# Nanobody mutations against a LysR family transcriptional regulator

The target was a LysR family transcriptional regulator from Pseudomonadota.

Target sequence: MDASAPLTAVVAFVHVAEHASFTRAADALGVSTSALSQSVRALEARMGVRLLQRTTRRVGLTEHGARFLLRVRGGLDQIDQAFAELDSARSVPA

Starting nanobody, numbered sequentially along the chain: QVQLQESGGGLVQAGGSLRLSCAASGSFRSISDADWDRQAPGKQRELVATISSSGSADYADSVKGRFTISRDNAKNTVYLQMNSLKPEDTAVYYCNALVKVGFFSIKSYWGQGTQVTVSS

Predicted starting complex, target first:
Amino acid sequence: MDASAPLTAVVAFVHVAEHASFTRAADALGVSTSALSQSVRALEARMGVRLLQRTTRRVGLTEHGARFLLRVRGGLDQIDQAFAELDSARSVPA
Amino acid sequence: QVQLQESGGGLVQAGGSLRLSCAASGSFRSISDADWDRQAPGKQRELVATISSSGSADYADSVKGRFTISRDNAKNTVYLQMNSLKPEDTAVYYCNALVKVGFFSIKSYWGQGTQVTVSS
Repeated sequence: MDASAPLTAVVAFVHVAEHASFTRAADALGVSTSALSQSVRALEARMGVRLLQRTTRRVGLTEHGARFLLRVRGGLDQIDQAFAELDSARSVPA
Repeated sequence: QVQLQESGGGLVQAGGSLRLSCAASGSFRSISDADWDRQAPGKQRELVATISSSGSADYADSVKGRFTISRDNAKNTVYLQMNSLKPEDTAVYYCNALVKVGFFSIKSYWGQGTQVTVSS
């Protein structure tokens, strides 16, 4: 089992949500739109909920998607802060 | 925090040109998508132009052939070149950008806007 797959799917979902576009999110992540869509669909299937509303006109969030986005934004912010603390440790004299 | 600062607005005669700049500053890794929107008095804000991370651009029909969106990633700046300006282009122009603020986090920011006035 690929232990990184759930995190990759969360990042994919966040980009689709923030860009409101699979095409723009795929461009930003450097992957195909089909690969990105499959990643989000797999996440939804594993969790048993829809996170995105997909209409012919635009990409939007379901109620579950909106709540999930708020939670994972916070989590990703904390992970990014952990990396930033490591970068700062390299600058601190011994 | 990230700040977007628009510049280059002003008063110009019809048929003239202006170049708007949107410079990002603060703590971040890169600009992802960026947009220029505009809002004329009494009207809804409308999308004018958009540019992707890789430089792919799209335009509102009303500005195609006259406006060009571009980016300089080394300067963290997005531009809007506006040629053949018309009085109907008069509006406050806003920059919006999705910004990668860390390895994972991406956030949307807006500038405060710059006034463009096109006299007949």

All structures and effects described here came from computational predictions, not measurements.

## D33L + F103Y + I106F

In the starting nanobody, the first template for mutation, D33 of CDR1 hydrogen-bonded to target H19 and lay against R24. In CDR3, F103 touched target F83 and made a backbone hydrogen bond to D80, while I106 met target H15, E18 and H19. D33L + F103Y + I106F likely made the nanobody a much looser binder. No reliable complex emerged, and no single mutation could be blamed.

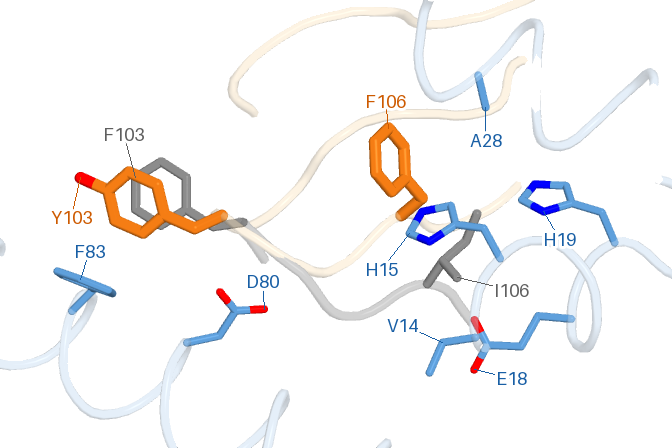
I106F and F103Y near target H15, E18, H19, D80 and F83, with old side chains gray, new ones orange and target residues blue. Each close-up shows one of several predicted models, with close polar atoms joined by dashes; some don't hold up in repeat predictions, and the text doesn't count them.

## S32D

S32 of CDR1 only grazed target H19 and A28. The S32D mutant was predicted to be a stronger binder and became the template. D32 hydrogen-bonded to H19 and rested against it, suggesting that a carboxylate suited this histidine better than the short hydroxyl had.

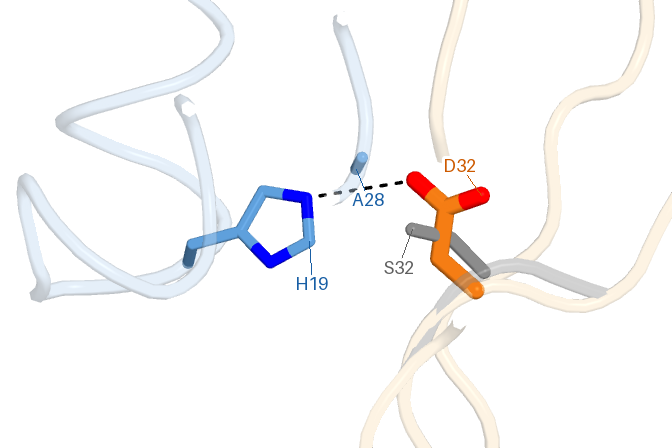
S32D beside target H19 and A28.

## D33H + V101P + F103D

D33 now had a salt bridge to target R24 alongside its bond to H19. V101 of CDR3 had no lasting contact, and F103 still engaged target D80 and F83. The mutant bearing D33H + V101P + F103D was predicted to hold the target better and became the template.

H33 lay against target H19 and R24, P101 brushed D77 and D80, and D103 kept only the backbone bond to D80. Binder D35 took over the R24 salt bridge, G102 gained a backbone bond to target D80, and S105 settled against target L76. Binder S54 lost its bonds to target D27, and D32 sat less snugly on H19. Proline may have stiffened CDR3 usefully, but the three contributions could not be separated.

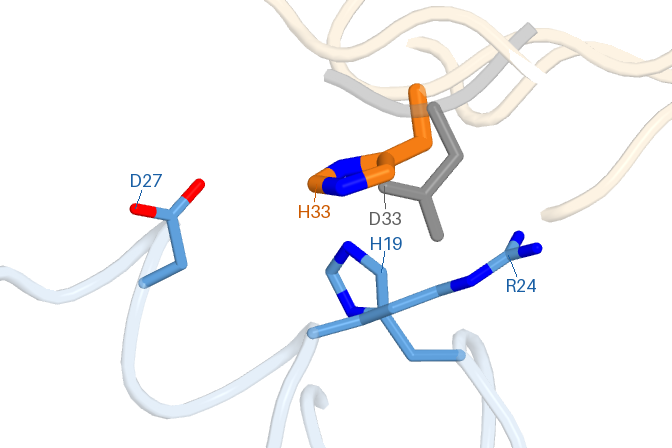
D33H beside target H19, R24 and D27.

## D32S + H33N + D103E

D32 hydrogen-bonded to target H19, H33 leaned on H19 and R24, and the D103 backbone bound target D80. Calculations indicated that D32S + H33N + D103E strongly disfavored complex formation. No dependable binding mode was found. Removing both a carboxylate and a ring near H19 may have contributed, although D103E could also have mattered.

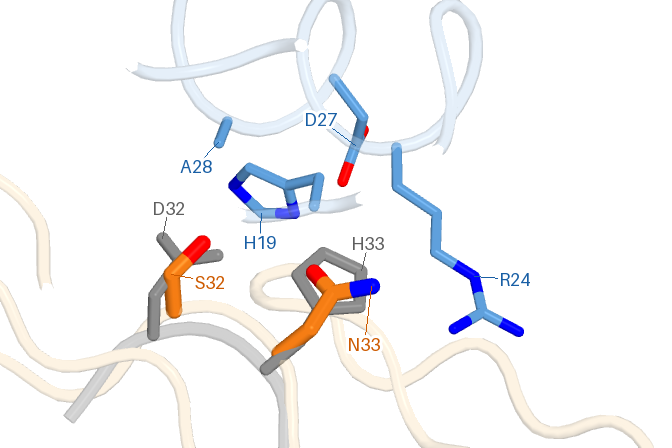
H33N and D32S near target H19, R24, D27 and A28.

## A57T

A57 of CDR2 had no persistent target contact. A57T likely left binding neither appreciably tighter nor looser, and was not kept. T57 also stayed clear of the target, so its hydroxyl apparently had no partner there.

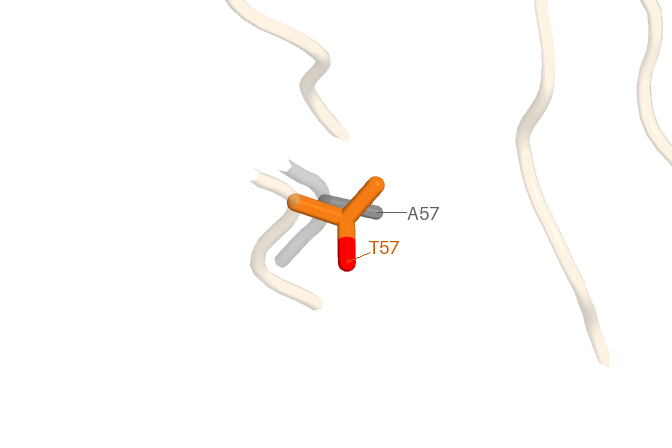
A57T, with no target residue close enough to draw.

## D58N

D58, also in CDR2, likewise stood apart from the target. The D58N mutant was predicted to be about as effective as the template, which was retained. N58 formed no regular contact, suggesting that charge mattered little here.

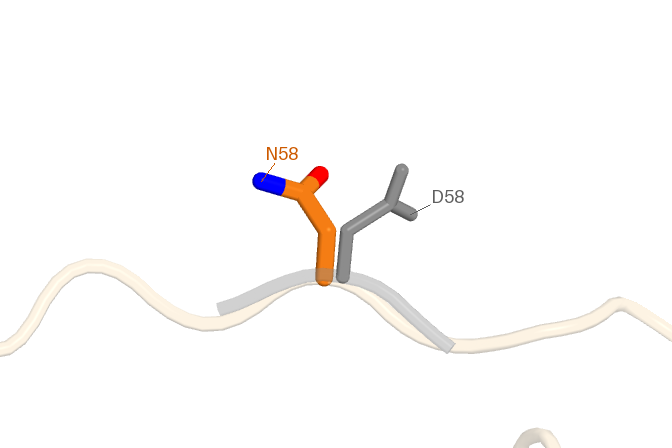
D58N, with no target residue within drawing range.

## D103N

D103 engaged target D80 through its backbone. The mutant bearing D103N was predicted to hold the target less well than the template. N103 made the same bond, so the contacts did not explain the decline. Aspartate might have influenced loop shape or longer-range electrostatics.

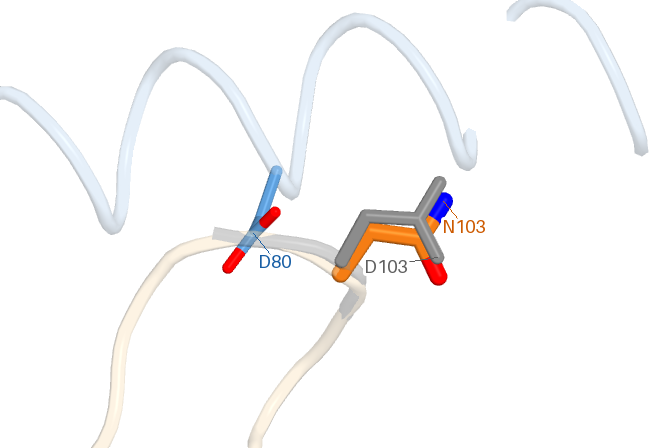
D103N beside target D80.

## G102A + D103F + I106L

The backbones of G102 and D103 both bound target D80, and I106 nestled against target V14, H15 and E18. Calculations indicated that G102A + D103F + I106L greatly disfavored association. The complex could not be modelled with confidence. Alanine permits fewer backbone conformations than glycine, and leucine branches differently from isoleucine, but no individual cause was established.

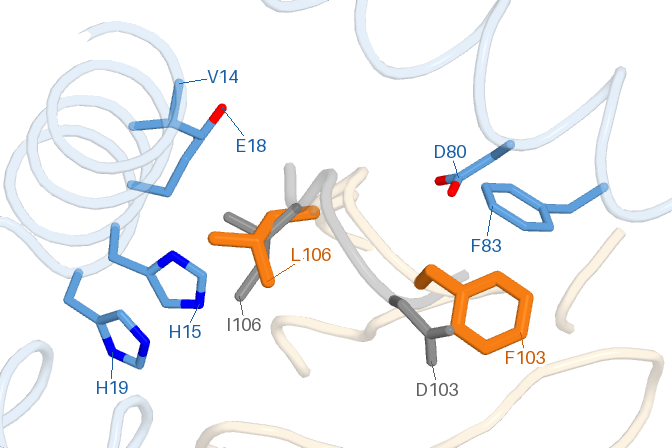
I106L and D103F near target V14, H15, E18, H19, D80 and F83.

## S105L

S105 of CDR3 touched target L76, hydrogen-bonded to D77 and made a backbone bond to D80. S105L likely made the nanobody a far looser binder. L105 lay against target R73, L76 and D77 and kept the backbone bond, but could not replace the hydroxyl's bond to D77. Binder G102 also lost its bond to target D80, and F104 its contact with target L76, suggesting that the extra bulk displaced the loop.

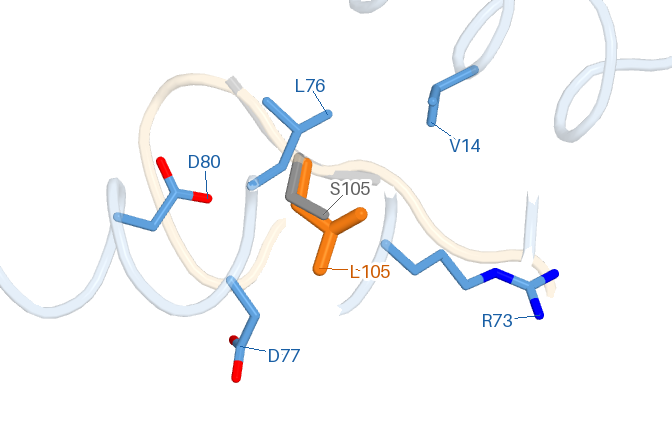
S105L among target V14, R73, L76, D77 and D80.

## P101R

P101 made only glancing contact with target D77 and D80. The P101R mutant was predicted to be a much weaker binder than the template. It had no well-defined placement on the target, although arginine might seem a natural partner for two aspartates. Proline's restraint on the backbone may have mattered more than an opposite charge.

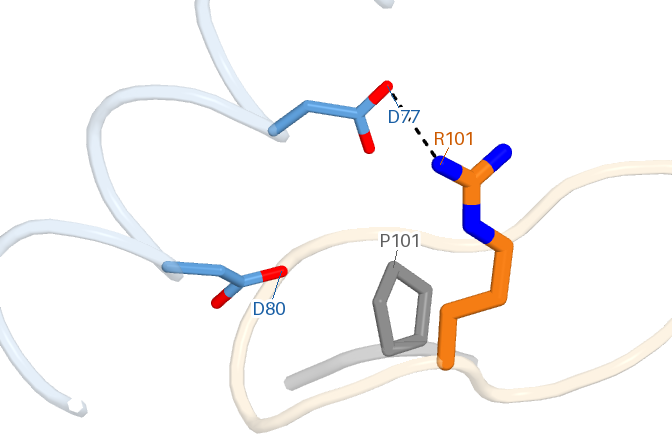
P101R near target D77 and D80.

## D32V

D32 supplied a hydrogen bond to target H19. The mutant bearing D32V was predicted to hold the target far less well. No convincing complex was obtained. Valine's side chain cannot hydrogen-bond, so it presumably deprived H19 of a polar partner.

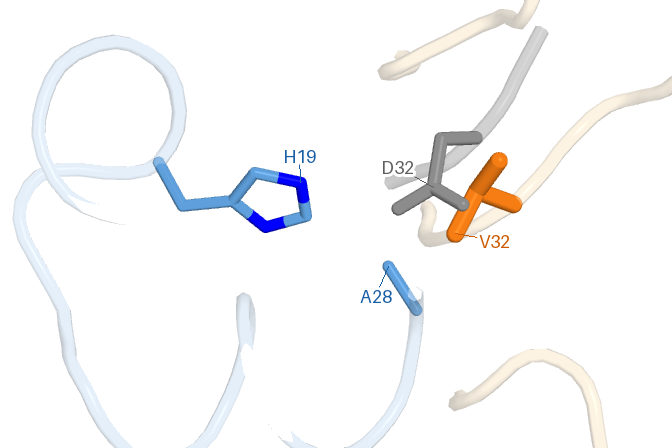
D32V beside target H19 and A28.

## P101K

P101 sat at the fringe of target D77 and D80. Calculations indicated that P101K strongly disfavored complex formation. As with arginine, the binding mode was uncertain. Valine had supported a complex in earlier templates, so proline was not indispensable, and a long, positive side chain may itself have been unsuitable.

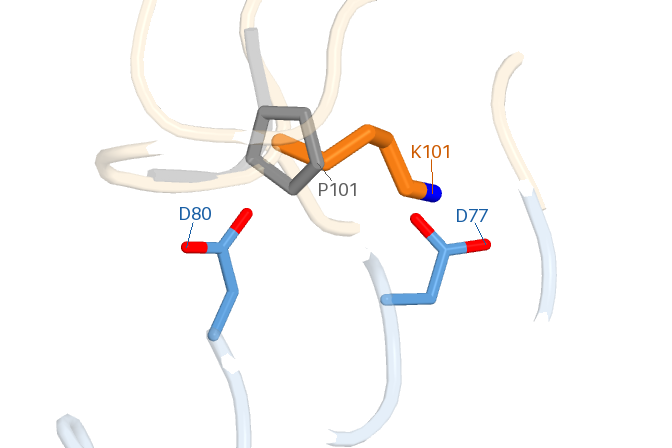
P101K near target D77 and D80.

## D32T + D103E + I106V

D32 bound target H19, the D103 backbone bound D80, and I106 covered target V14, H15 and E18. D32T + D103E + I106V likely made the nanobody a looser binder than the template.

T32 kept the H19 bond and touched target A28, E103 kept the backbone bond, and V106 added target H19 to its contacts. Binder H33 reached target D27, while F104 lost target L76. That loss may have contributed, but the decline could not be assigned to one mutation.

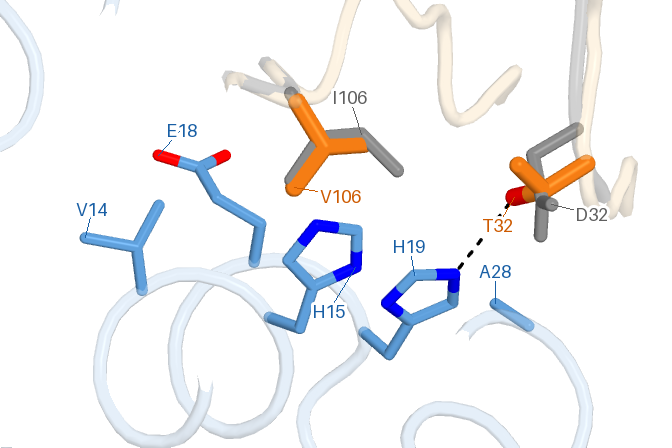
I106V and D32T near target V14, H15, E18, H19 and A28.

## D32N

The template's D32 was hydrogen-bonded to target H19. The D32N mutant was predicted to be a far weaker binder. No trustworthy arrangement emerged, despite asparagine's similar size. Every neutral residue tried here had accompanied poorer predictions than aspartate, suggesting that the charge helped, though this did not explain why the threonine-containing mutant suffered less.

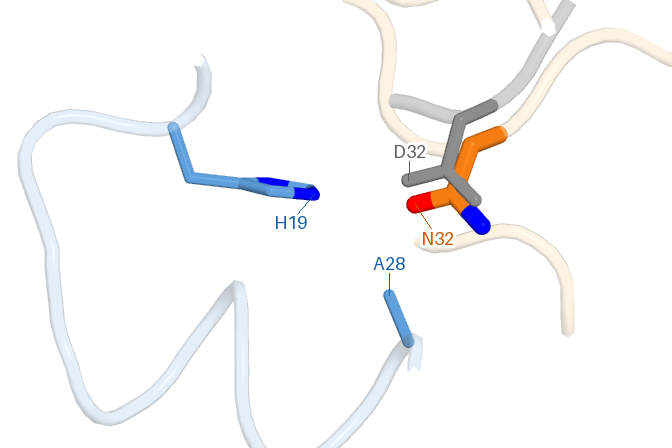
D32N beside target H19 and A28.

## I106T

I106 rested on target V14, H15 and E18. The mutant bearing I106T was predicted to hold the target much less well than the template. T106 still met H15 and E18 but lost V14. Valine, similar in shape, had kept that contact in the triple mutant, so threonine's polarity probably suited this spot poorly.

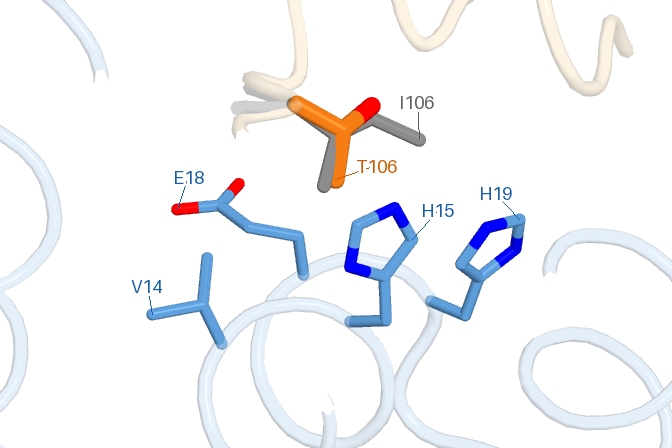
I106T among target V14, H15, E18 and H19.

## H33Y

H33 lay against target H19 and R24. Calculations indicated that H33Y favored complex formation, and this mutant became the template. Y33 preserved both contacts and also reached target D27, hydrogen-bonding to it. Tyrosine apparently combined a ring suited to histidine and arginine with enough length to offer its hydroxyl to the aspartate.

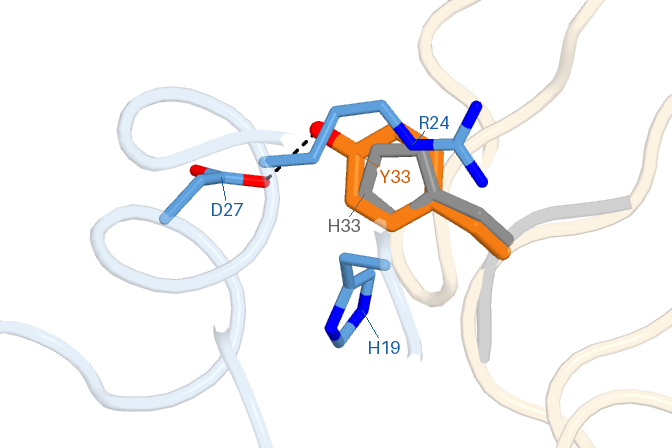
H33Y beside target H19, R24 and D27.

## Y33K

Y33 spanned target H19, R24 and D27, with a hydrogen bond to D27. Y33K likely made the nanobody a much looser binder than the template. No credible complex was found. Lysine could in principle have paired with D27, but it lacked the ring and may have been repelled by R24.

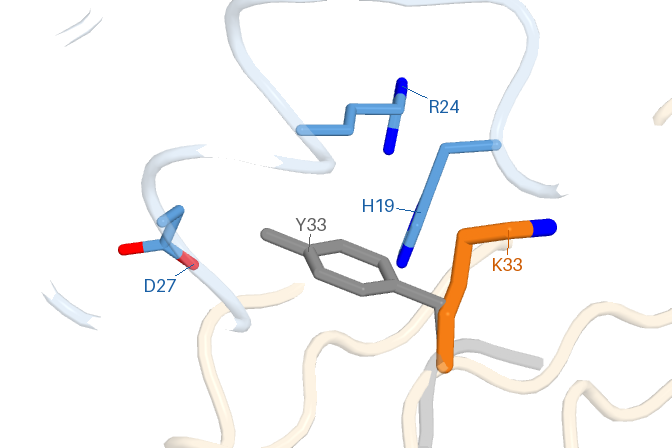
Y33K beside target H19, R24 and D27.

## The resulting design

The best design carried S32D + D33Y + V101P + F103D relative to the start. It was predicted to bind far better than the starting nanobody, with a confidently modelled interface.

Final sequence: QVQLQESGGGLVQAGGSLRLSCAASGSFRSIDYADWDRQAPGKQRELVATISSSGSADYADSVKGRFTISRDNAKNTVYLQMNSLKPEDTAVYYCNALVKPGDFSIKSYWGQGTQVTVSS

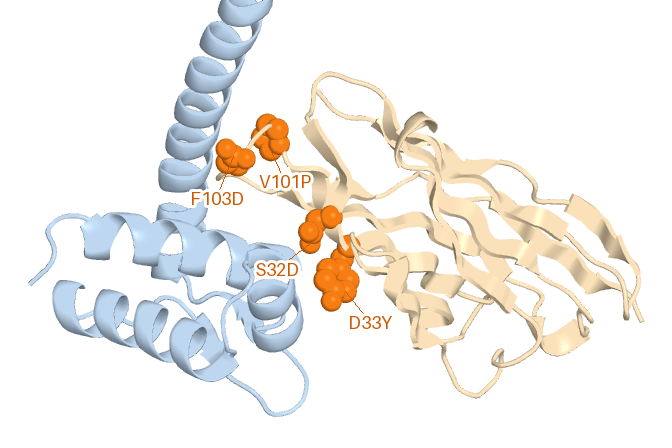
The final complex, with the target pale blue, the binder pale orange and side chains that differ from the start as orange spheres.

## What the predictions favored

On this helical surface, the predictions favored aspartate at binder position 32 for target H19, and tyrosine at 33 to span target H19, R24 and D27. Binder D35, never mutated, paired with target R24.

In CDR3, the backbones of binder residues 102 to 105 converged on target D80. Within that stretch, the predictions preferred aspartate to asparagine at 103 and a small hydroxyl to leucine at 105, facing target D77. Nonpolar contact came from binder F104 on target L76, I79 and F83, I106 on target V14, H15 and E18, and L98 on target E18 and H19; of these, only I106 was varied. The mutations at 57 and 58 made little difference.

The predictions argued against neutral residues at binder position 32, lysine at 33, threonine at 106, and arginine or lysine in place of P101, even with acidic target residues nearby.